The starting design is a nanobody that sits against the strands of a GSKIP domain-containing protein from Fomitopsidaceae, with its CDR2 reaching a nearby helix.

Target: MDCQQTVAPSSSVSGSPHSLPDAFPGGELLNALKEHSFGISHYGILRTSPHEAKARVVLLEENVVTVLLTTDGYSIADGDECRGGTFESLEDLLAAVSPRFVESRQQSLIAKLQLLAESEDRQKEI

Starting nanobody: QVQLVESGGGLVQAEGSLRLSCLVSGDVSGSYSMGWYRQAPGKQREFVARIYGNGRTDYADSVRGRFTISKDNSKKTLYLQMGSLQPEDTAVYYCRLLLFEPYWGQGTQVTVSS

Predicted starting complex, target first:
Amino acid sequence: MDCQQTVAPSSSVSGSPHSLPDAFPGGELLNALKEHSFGISHYGILRTSPHEAKARVVLLEENVVTVLLTTDGYSIADGDECRGGTFESLEDLLAAVSPRFVESRQQSLIAKLQLLAESEDRQKEI
Amino acid sequence: QVQLVESGGGLVQAEGSLRLSCLVSGDVSGSYSMGWYRQAPGKQREFVARIYGNGRTDYADSVRGRFTISKDNSKKTLYLQMGSLQPEDTAVYYCRLLLFEPYWGQGTQVTVSS
């Protein structure tokens, strides 16, 4: 699998001080991490810019990965290199690198289905 | 800085029970995992139990069914309830907190007499 390295647009004026609440990519990365916190140990945003956001993520496996979000999607950064290509979602990235994330997602789904089945059985009367 | 202080160790007879506590002090926010490890004299430190931020737990086979890990987020305290204690459980027990790097307590001695 080819590792693609995205070149930042050179046409933008660097050093723009527009520090609005960052909806993308920083806000999106933060929201995605919050949504998937059930399946990770810890995370923290490293930095954001208008075209990229990075976070450190401690997996349930207890190793640390750096997640990068750009307009090309989610990837794992290792210094100047990406590893494993890009993903359209944080969930897909985590599922690819964290078997315990997948287990946690599956256990949560199974528990929800069991609760629904128990509710349905209770409602069969009449 | 993050500090971990264990307590609750002591001398107990075989088949007895103890509850260890680990108080977390300092600024710790977000989801993180915590656990208990132990080190008997002349042996390497070994995993005992772990609890993740999502509440999932893991146990070493040697303690499964006898020990229970739990935490109280409002008190910032991790617990290890130890039951059916055996002399082989004698060790210094360490609390561990994992953020981007591990933090360790200084340990509390558990001694199980026959």

All structures and binding outcomes here are computer predictions, not measurements. Numbering runs sequentially along each chain, without an antibody scheme.

The binder's CDR1 hydrogen-bonds to target Ser41 and His42, while its CDR3 covers target His42, Tyr43 and Val58. Salt bridges join binder Arg50 and Arg96 to target Glu62, and binder Arg56 and Asp58 to the helix. Each round alters the reference, meaning the best design so far.

## Round 1

Is R56K/L99F predicted to help or harm binding?

Result: It harms it greatly. In the reference, binder Arg56 pairs with target Glu103, and binder Leu99 rests against target His42. The substitutions preserve charge and hydrophobicity, so shape or reach may be at fault.

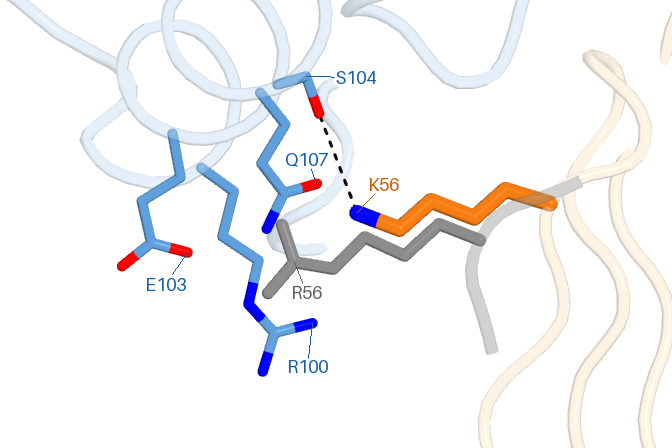
R56K near target Arg100 and Glu103, with the old side chain gray, the new orange and target residues blue. In every panel, a dashed line is a polar contact in that particular model; only those that persist from model to model count as bonds in the text.

## Round 2

What is the expected binding outcome of S29Y/R56D/D58E?

Result: Probably much diminished binding. Binder Ser29 only grazes target His42, but Arg56 and Asp58 form salt bridges with target Glu103 and Arg100. An acid at 56 could repel Glu103.

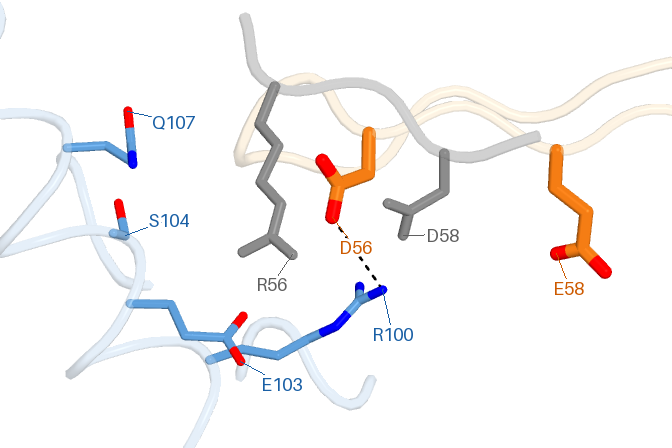
R56D/D58E beside target Arg100 and Glu103.

## Round 3

Can V28T/N54D/R56G out-bind the reference in the prediction?

Result: No, it falls far short. Binder Val28 has no stable contact to lose. Aspartate cannot donate Asn54's hydrogen bond to the target Phe38 backbone, and glycine removes the bridge to target Glu103, so either may contribute.

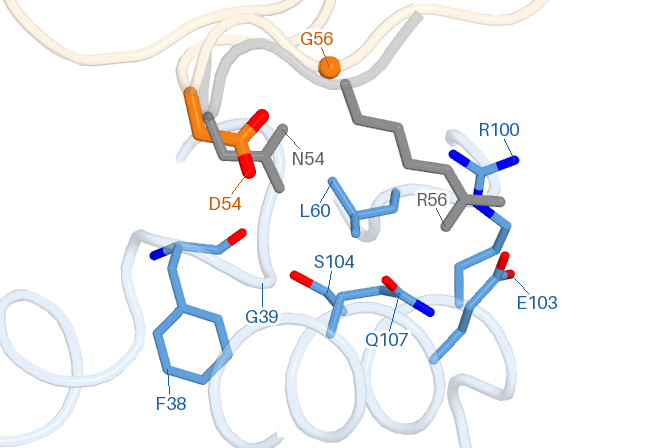
N54D/R56G near target Phe38 and Glu103.

## Round 4

Weaker or stronger, as modelled: the binder with S31P/Y32L/Y52W?

Result: Much weaker, with no reliable pose. Binder Ser31 and Tyr32 normally hydrogen-bond to target Ser41, and Tyr52 to target Leu60 and Arg100. Proline may distort CDR1, or tryptophan may crowd its site.

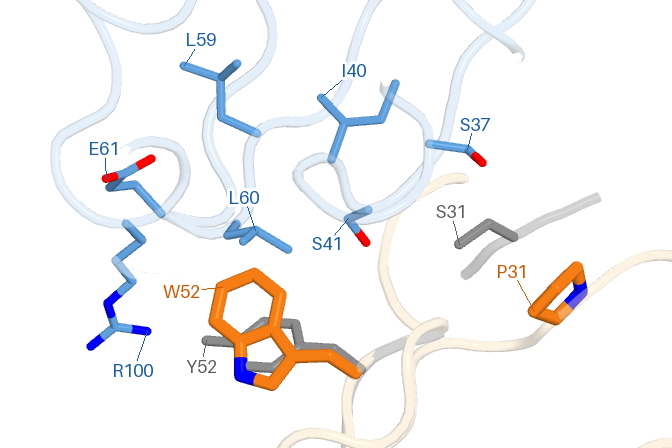
S31P/Y52W overlaid on the reference pose, near target Ser41 and Leu60.

## Round 5

Is R50K/R96F/L99M a predicted upgrade?

Result: No, a large downgrade. Besides changing the leucine against target His42, it replaces both arginines that pair with target Glu62. A lone lysine may be a poor substitute.

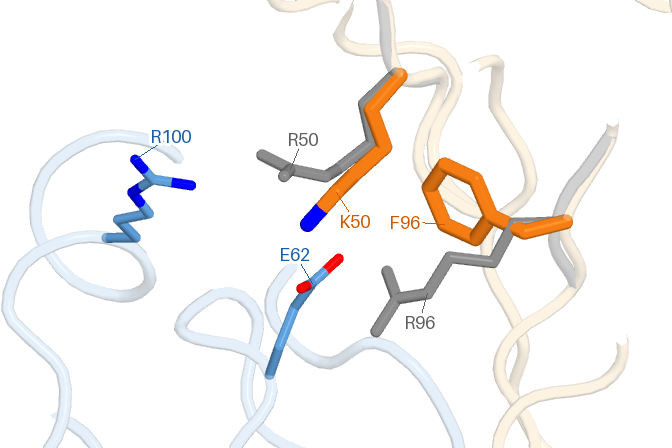
R50K/R96F overlaid on the reference pose, near target Glu62.

## Round 6

Does R50L/L98M help or harm computed binding?

Result: It harms it severely. Binder Leu98 lies against target Val58 and Glu62, and methionine keeps it nonpolar. Losing Arg50's salt bridge to that glutamate seems the likelier cause, though neither substitution is tested alone.

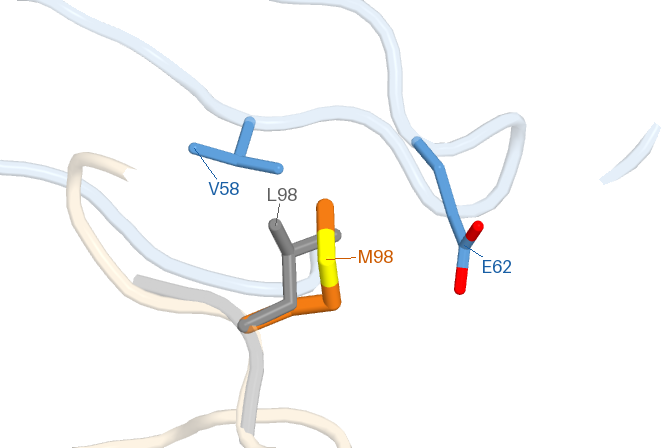
L98M overlaid on the reference pose, near target Val58 and Glu62.

## Round 7

What should be expected of N54V/R56Y/F100H?

Result: Probably far poorer binding. Binder Phe100 nestles among target His42, Tyr43, Arg56 and Val58, where histidine may be too small and polar. The CDR2 side chains that bond to target Phe38 and Glu103 are also replaced.

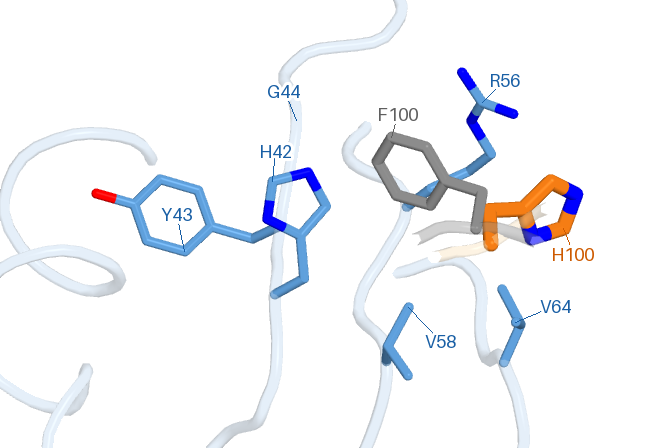
F100H overlaid on the reference pose, near target His42, Tyr43 and Val58.

## Round 8

Is N54Q/R96K/F100Y predicted to out-bind the reference?

Result: No, it falls short. These conservative substitutions alter the partners of target Phe38, Glu62 and the Tyr43 patch. Precise geometry may matter, but no dependable pose emerges to show where.

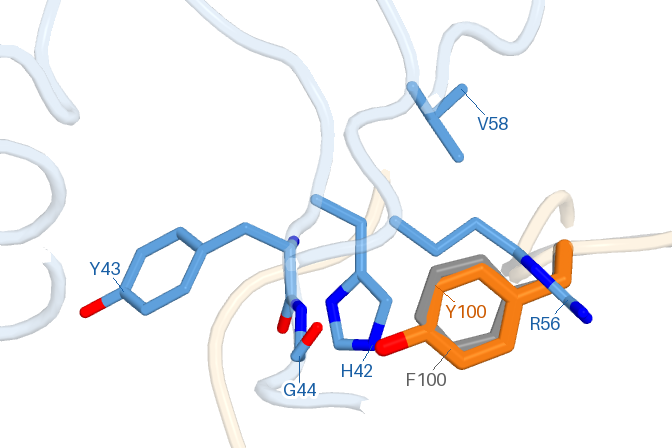
F100Y beside target His42, Tyr43 and Val58.

## Round 9

Is modelled binding weaker or stronger with L98H/L99D?

Result: Far weaker. These CDR3 leucines cover target Val58, Glu62 and His42. Polar replacements probably sacrifice that packing, and aspartate is costly to bury.

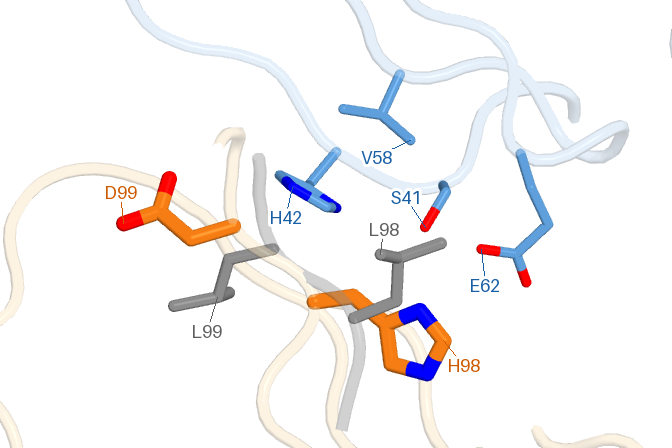
L98H/L99D near target His42, Val58 and Glu62.

## Round 10

Is Y32H/L98M an upgrade in predicted binding?

Result: Yes, an upgrade, and it becomes the reference. Binder His32 keeps the backbone hydrogen bond with target Ser41, and Met98 still lies against target Val58 and Glu62. Binder Ser33 gains a hydrogen bond to that glutamate, while Asn54 stops packing against target Phe38. A subtle reseating may explain the gain, which cannot be assigned to either substitution.

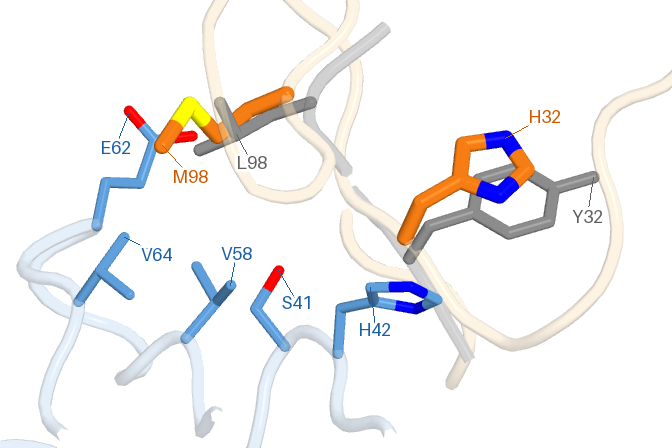
Y32H/L98M near target Ser41, Val58 and Glu62.

## Round 11

Should S29M/S33D be expected to help or harm binding?

Result: It harms it badly. Binder Ser29 is peripheral, but Ser33 now hydrogen-bonds to target Ser41 and Glu62. Aspartate there probably repels the glutamate.

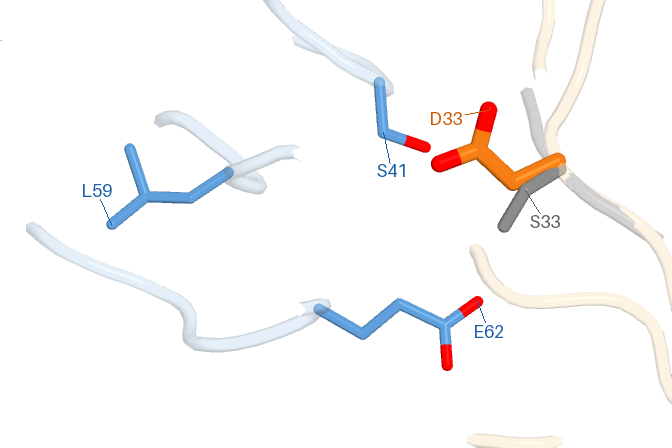
S33D overlaid on the reference pose, near target Ser41 and Glu62.

## Round 12

What binding outcome is predicted for G30A/Y52L/R56H?

Result: Probably much diminished binding. Binder Leu52 touches target Leu60 and Arg100 without tyrosine's hydrogen bonds. Ala30 and His56 make no lasting contact, so the bridge to target Glu103 disappears. Binder His32 gains packing and a hydrogen bond with target His42, but CDR1 loses earlier bonds to target Ser41 and His42, apparently a poor trade.

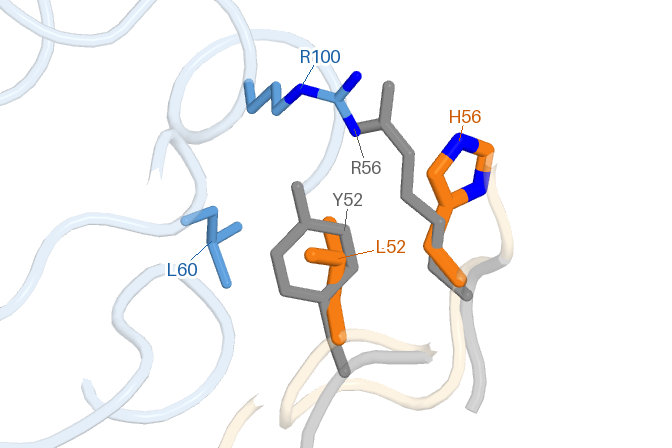
Y52L/R56H near target Leu60 and Arg100, with the old binder overlaid on the new pose.

## Round 13

Can S29A/Y52R beat the reference in computed binding?

Result: No, it falls far short. Binder Ser29 merely brushes target His42, so suspicion falls on position 52, where arginine would replace a ring against target Leu60 and bring a like charge toward target Arg100.

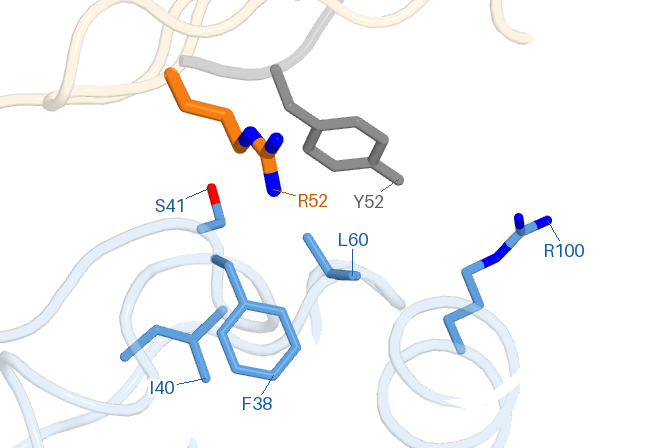
Y52R near target Leu60 and Arg100.

## Round 14

Weaker or stronger, by prediction: the binder with S31K/Y52L/M98L?

Result: Stronger, and this becomes the reference. Binder Lys31 trades serine's hydrogen bonds for packing against target His42. Leu52 gives up tyrosine's bonds and fits against target Ser41, Leu60 and Glu62. The restored Leu98 leaves target Val58 but bonds through its backbone to target His42.

Binder Gly53 and Asn54 gain hydrogen bonds to target Ser41 and Ile40, respectively, while His32 loses its backbone bond and Leu99 its packing. The smaller residue at 52 may let CDR2 settle closer, but Y52L also appears in round 12's loss, so context seems to matter.

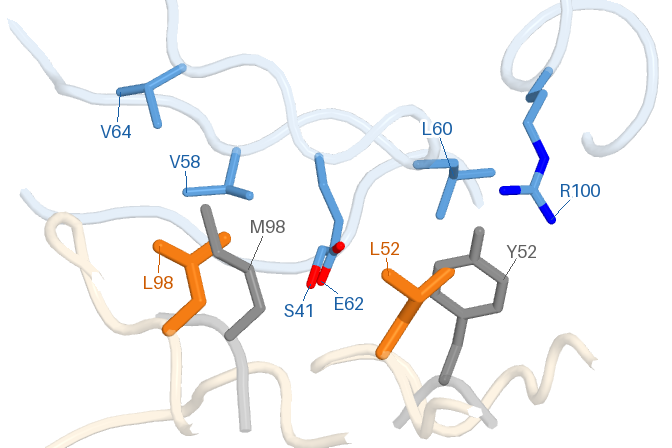
Y52L/M98L near target Ser41, Leu60 and Glu62.

## Round 15

Is R56D/L98I a computed upgrade?

Result: No, a steep downgrade. Binder Arg56 now hydrogen-bonds to target Ser104, which aspartate may not reach. Isoleucine, branching near the backbone, could also disturb Leu98's contacts with target His42 and Glu62.

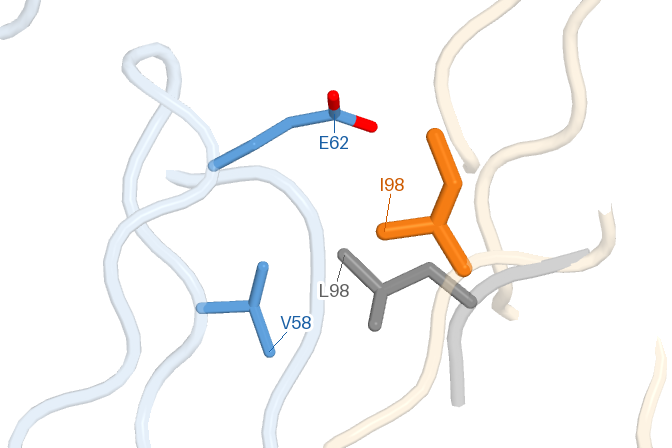
L98I overlaid on the reference pose, near target Val58 and Glu62.

## Round 16

Does S33G/G53L help or harm modelled binding?

Result: It harms it greatly. Glycine removes the hydroxyl that bonds to target Glu62. Binder Gly53 holds its backbone against target Ser41, probably leaving little room for leucine.

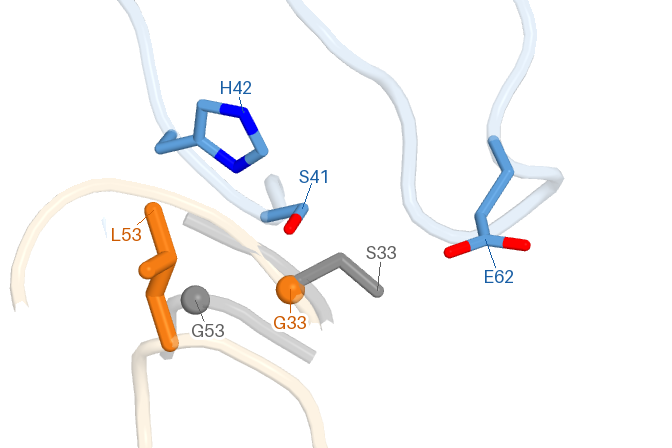
S33G/G53L overlaid on the reference pose, near target Ser41 and Glu62.

## Round 17

What is the expected effect of D58L/F100L?

Result: Probably far weaker binding. The binder forfeits its salt bridge to target Arg100 and the ring spanning target His42, Tyr43, Gly44, Arg56 and Val58. Either loss could be responsible.

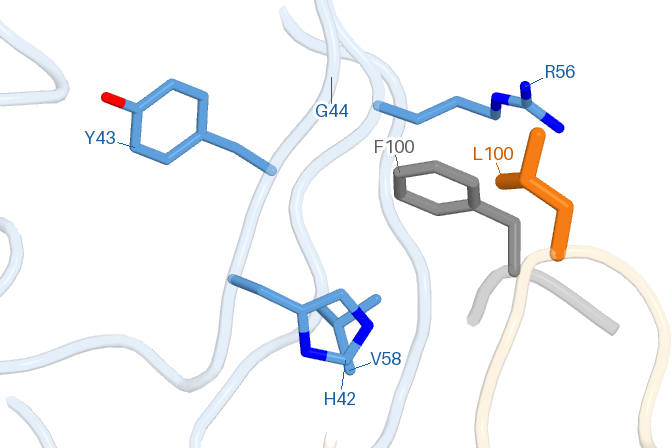
F100L overlaid on the reference pose, near target His42, Tyr43 and Val58.

## Round 18

Can H32Y/R56N/L99M out-bind the reference, as modelled?

Result: No, it falls short. Binder Tyr32 regains the backbone bond to target Ser41, while Met99 and Lys31 add contacts with target His42. However, Asn56 only skims target Ser104, Leu52 leaves target Ser41, and Asn54 exchanges target Ile40 for Leu60. The CDR2 losses seem to outweigh the gains.

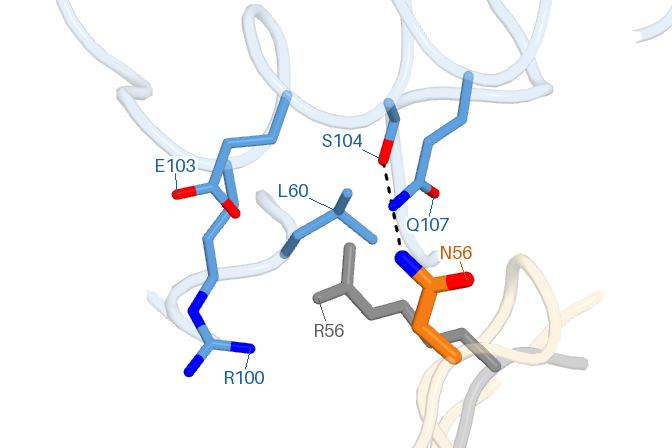
R56N near target Arg100, Glu103 and Ser104.

## Round 19

Is predicted binding weaker or stronger with K31H/R50Y/L98Y?

Result: Much weaker. Binder Lys31 and Leu98 contact target His42, and Arg50 pairs with target Glu62. Lost charge and crowding by the rings are plausible causes, though no trustworthy pose confirms them.

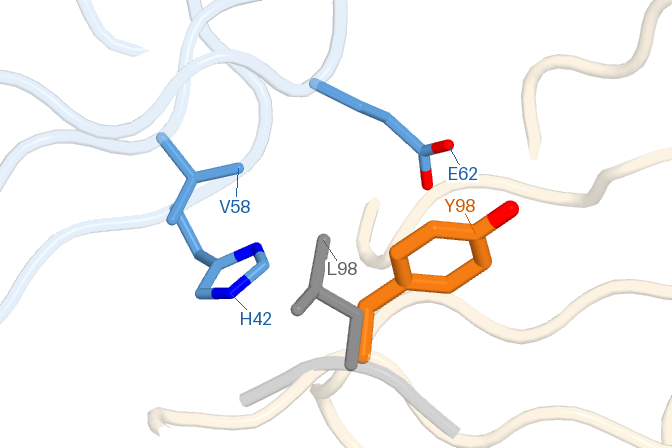
L98Y overlaid on the reference pose, near target His42, Val58 and Glu62.

## The best design

The round 14 design, carrying S31K/Y32H/Y52L relative to the start, is predicted to bind far better than the original, with a confidently modelled interface.

Final nanobody: QVQLVESGGGLVQAEGSLRLSCLVSGDVSGKHSMGWYRQAPGKQREFVARILGNGRTDYADSVRGRFTISKDNSKKTLYLQMGSLQPEDTAVYYCRLLLFEPYWGQGTQVTVSS

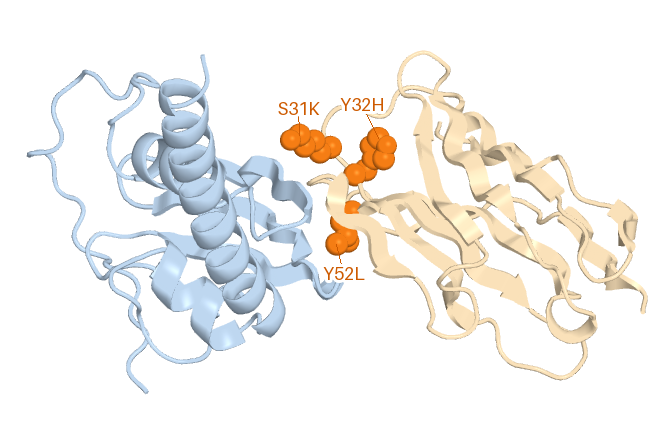
The final complex, with the target pale blue, the binder pale orange and side chains that differ from the start as orange spheres.

## What this target wants

The predictions favor surrounding target Glu62 with arginines at binder positions 50 and 96 and a small hydroxyl at 33. Along the target's strands, they favor phenylalanine at binder 100 and leucines at 98 and 99, whose backbones bond to target His42. CDR2 does best with Leu52, Gly53 and Asn54 close against target Ser41 and its neighbors, accompanied by Lys31 and His32 in CDR1. At the helix, binder Asp58 pairs with target Arg100, and the long binder Arg56 reaches target Ser104.

Because substitutions always come in groups, these preferences are inferences. The predictions argue against removing Glu62's positive partners, placing acids at binder 33, 54, 56 or 99, adding bulk at 53, or replacing binder Arg56 or Phe100, even conservatively.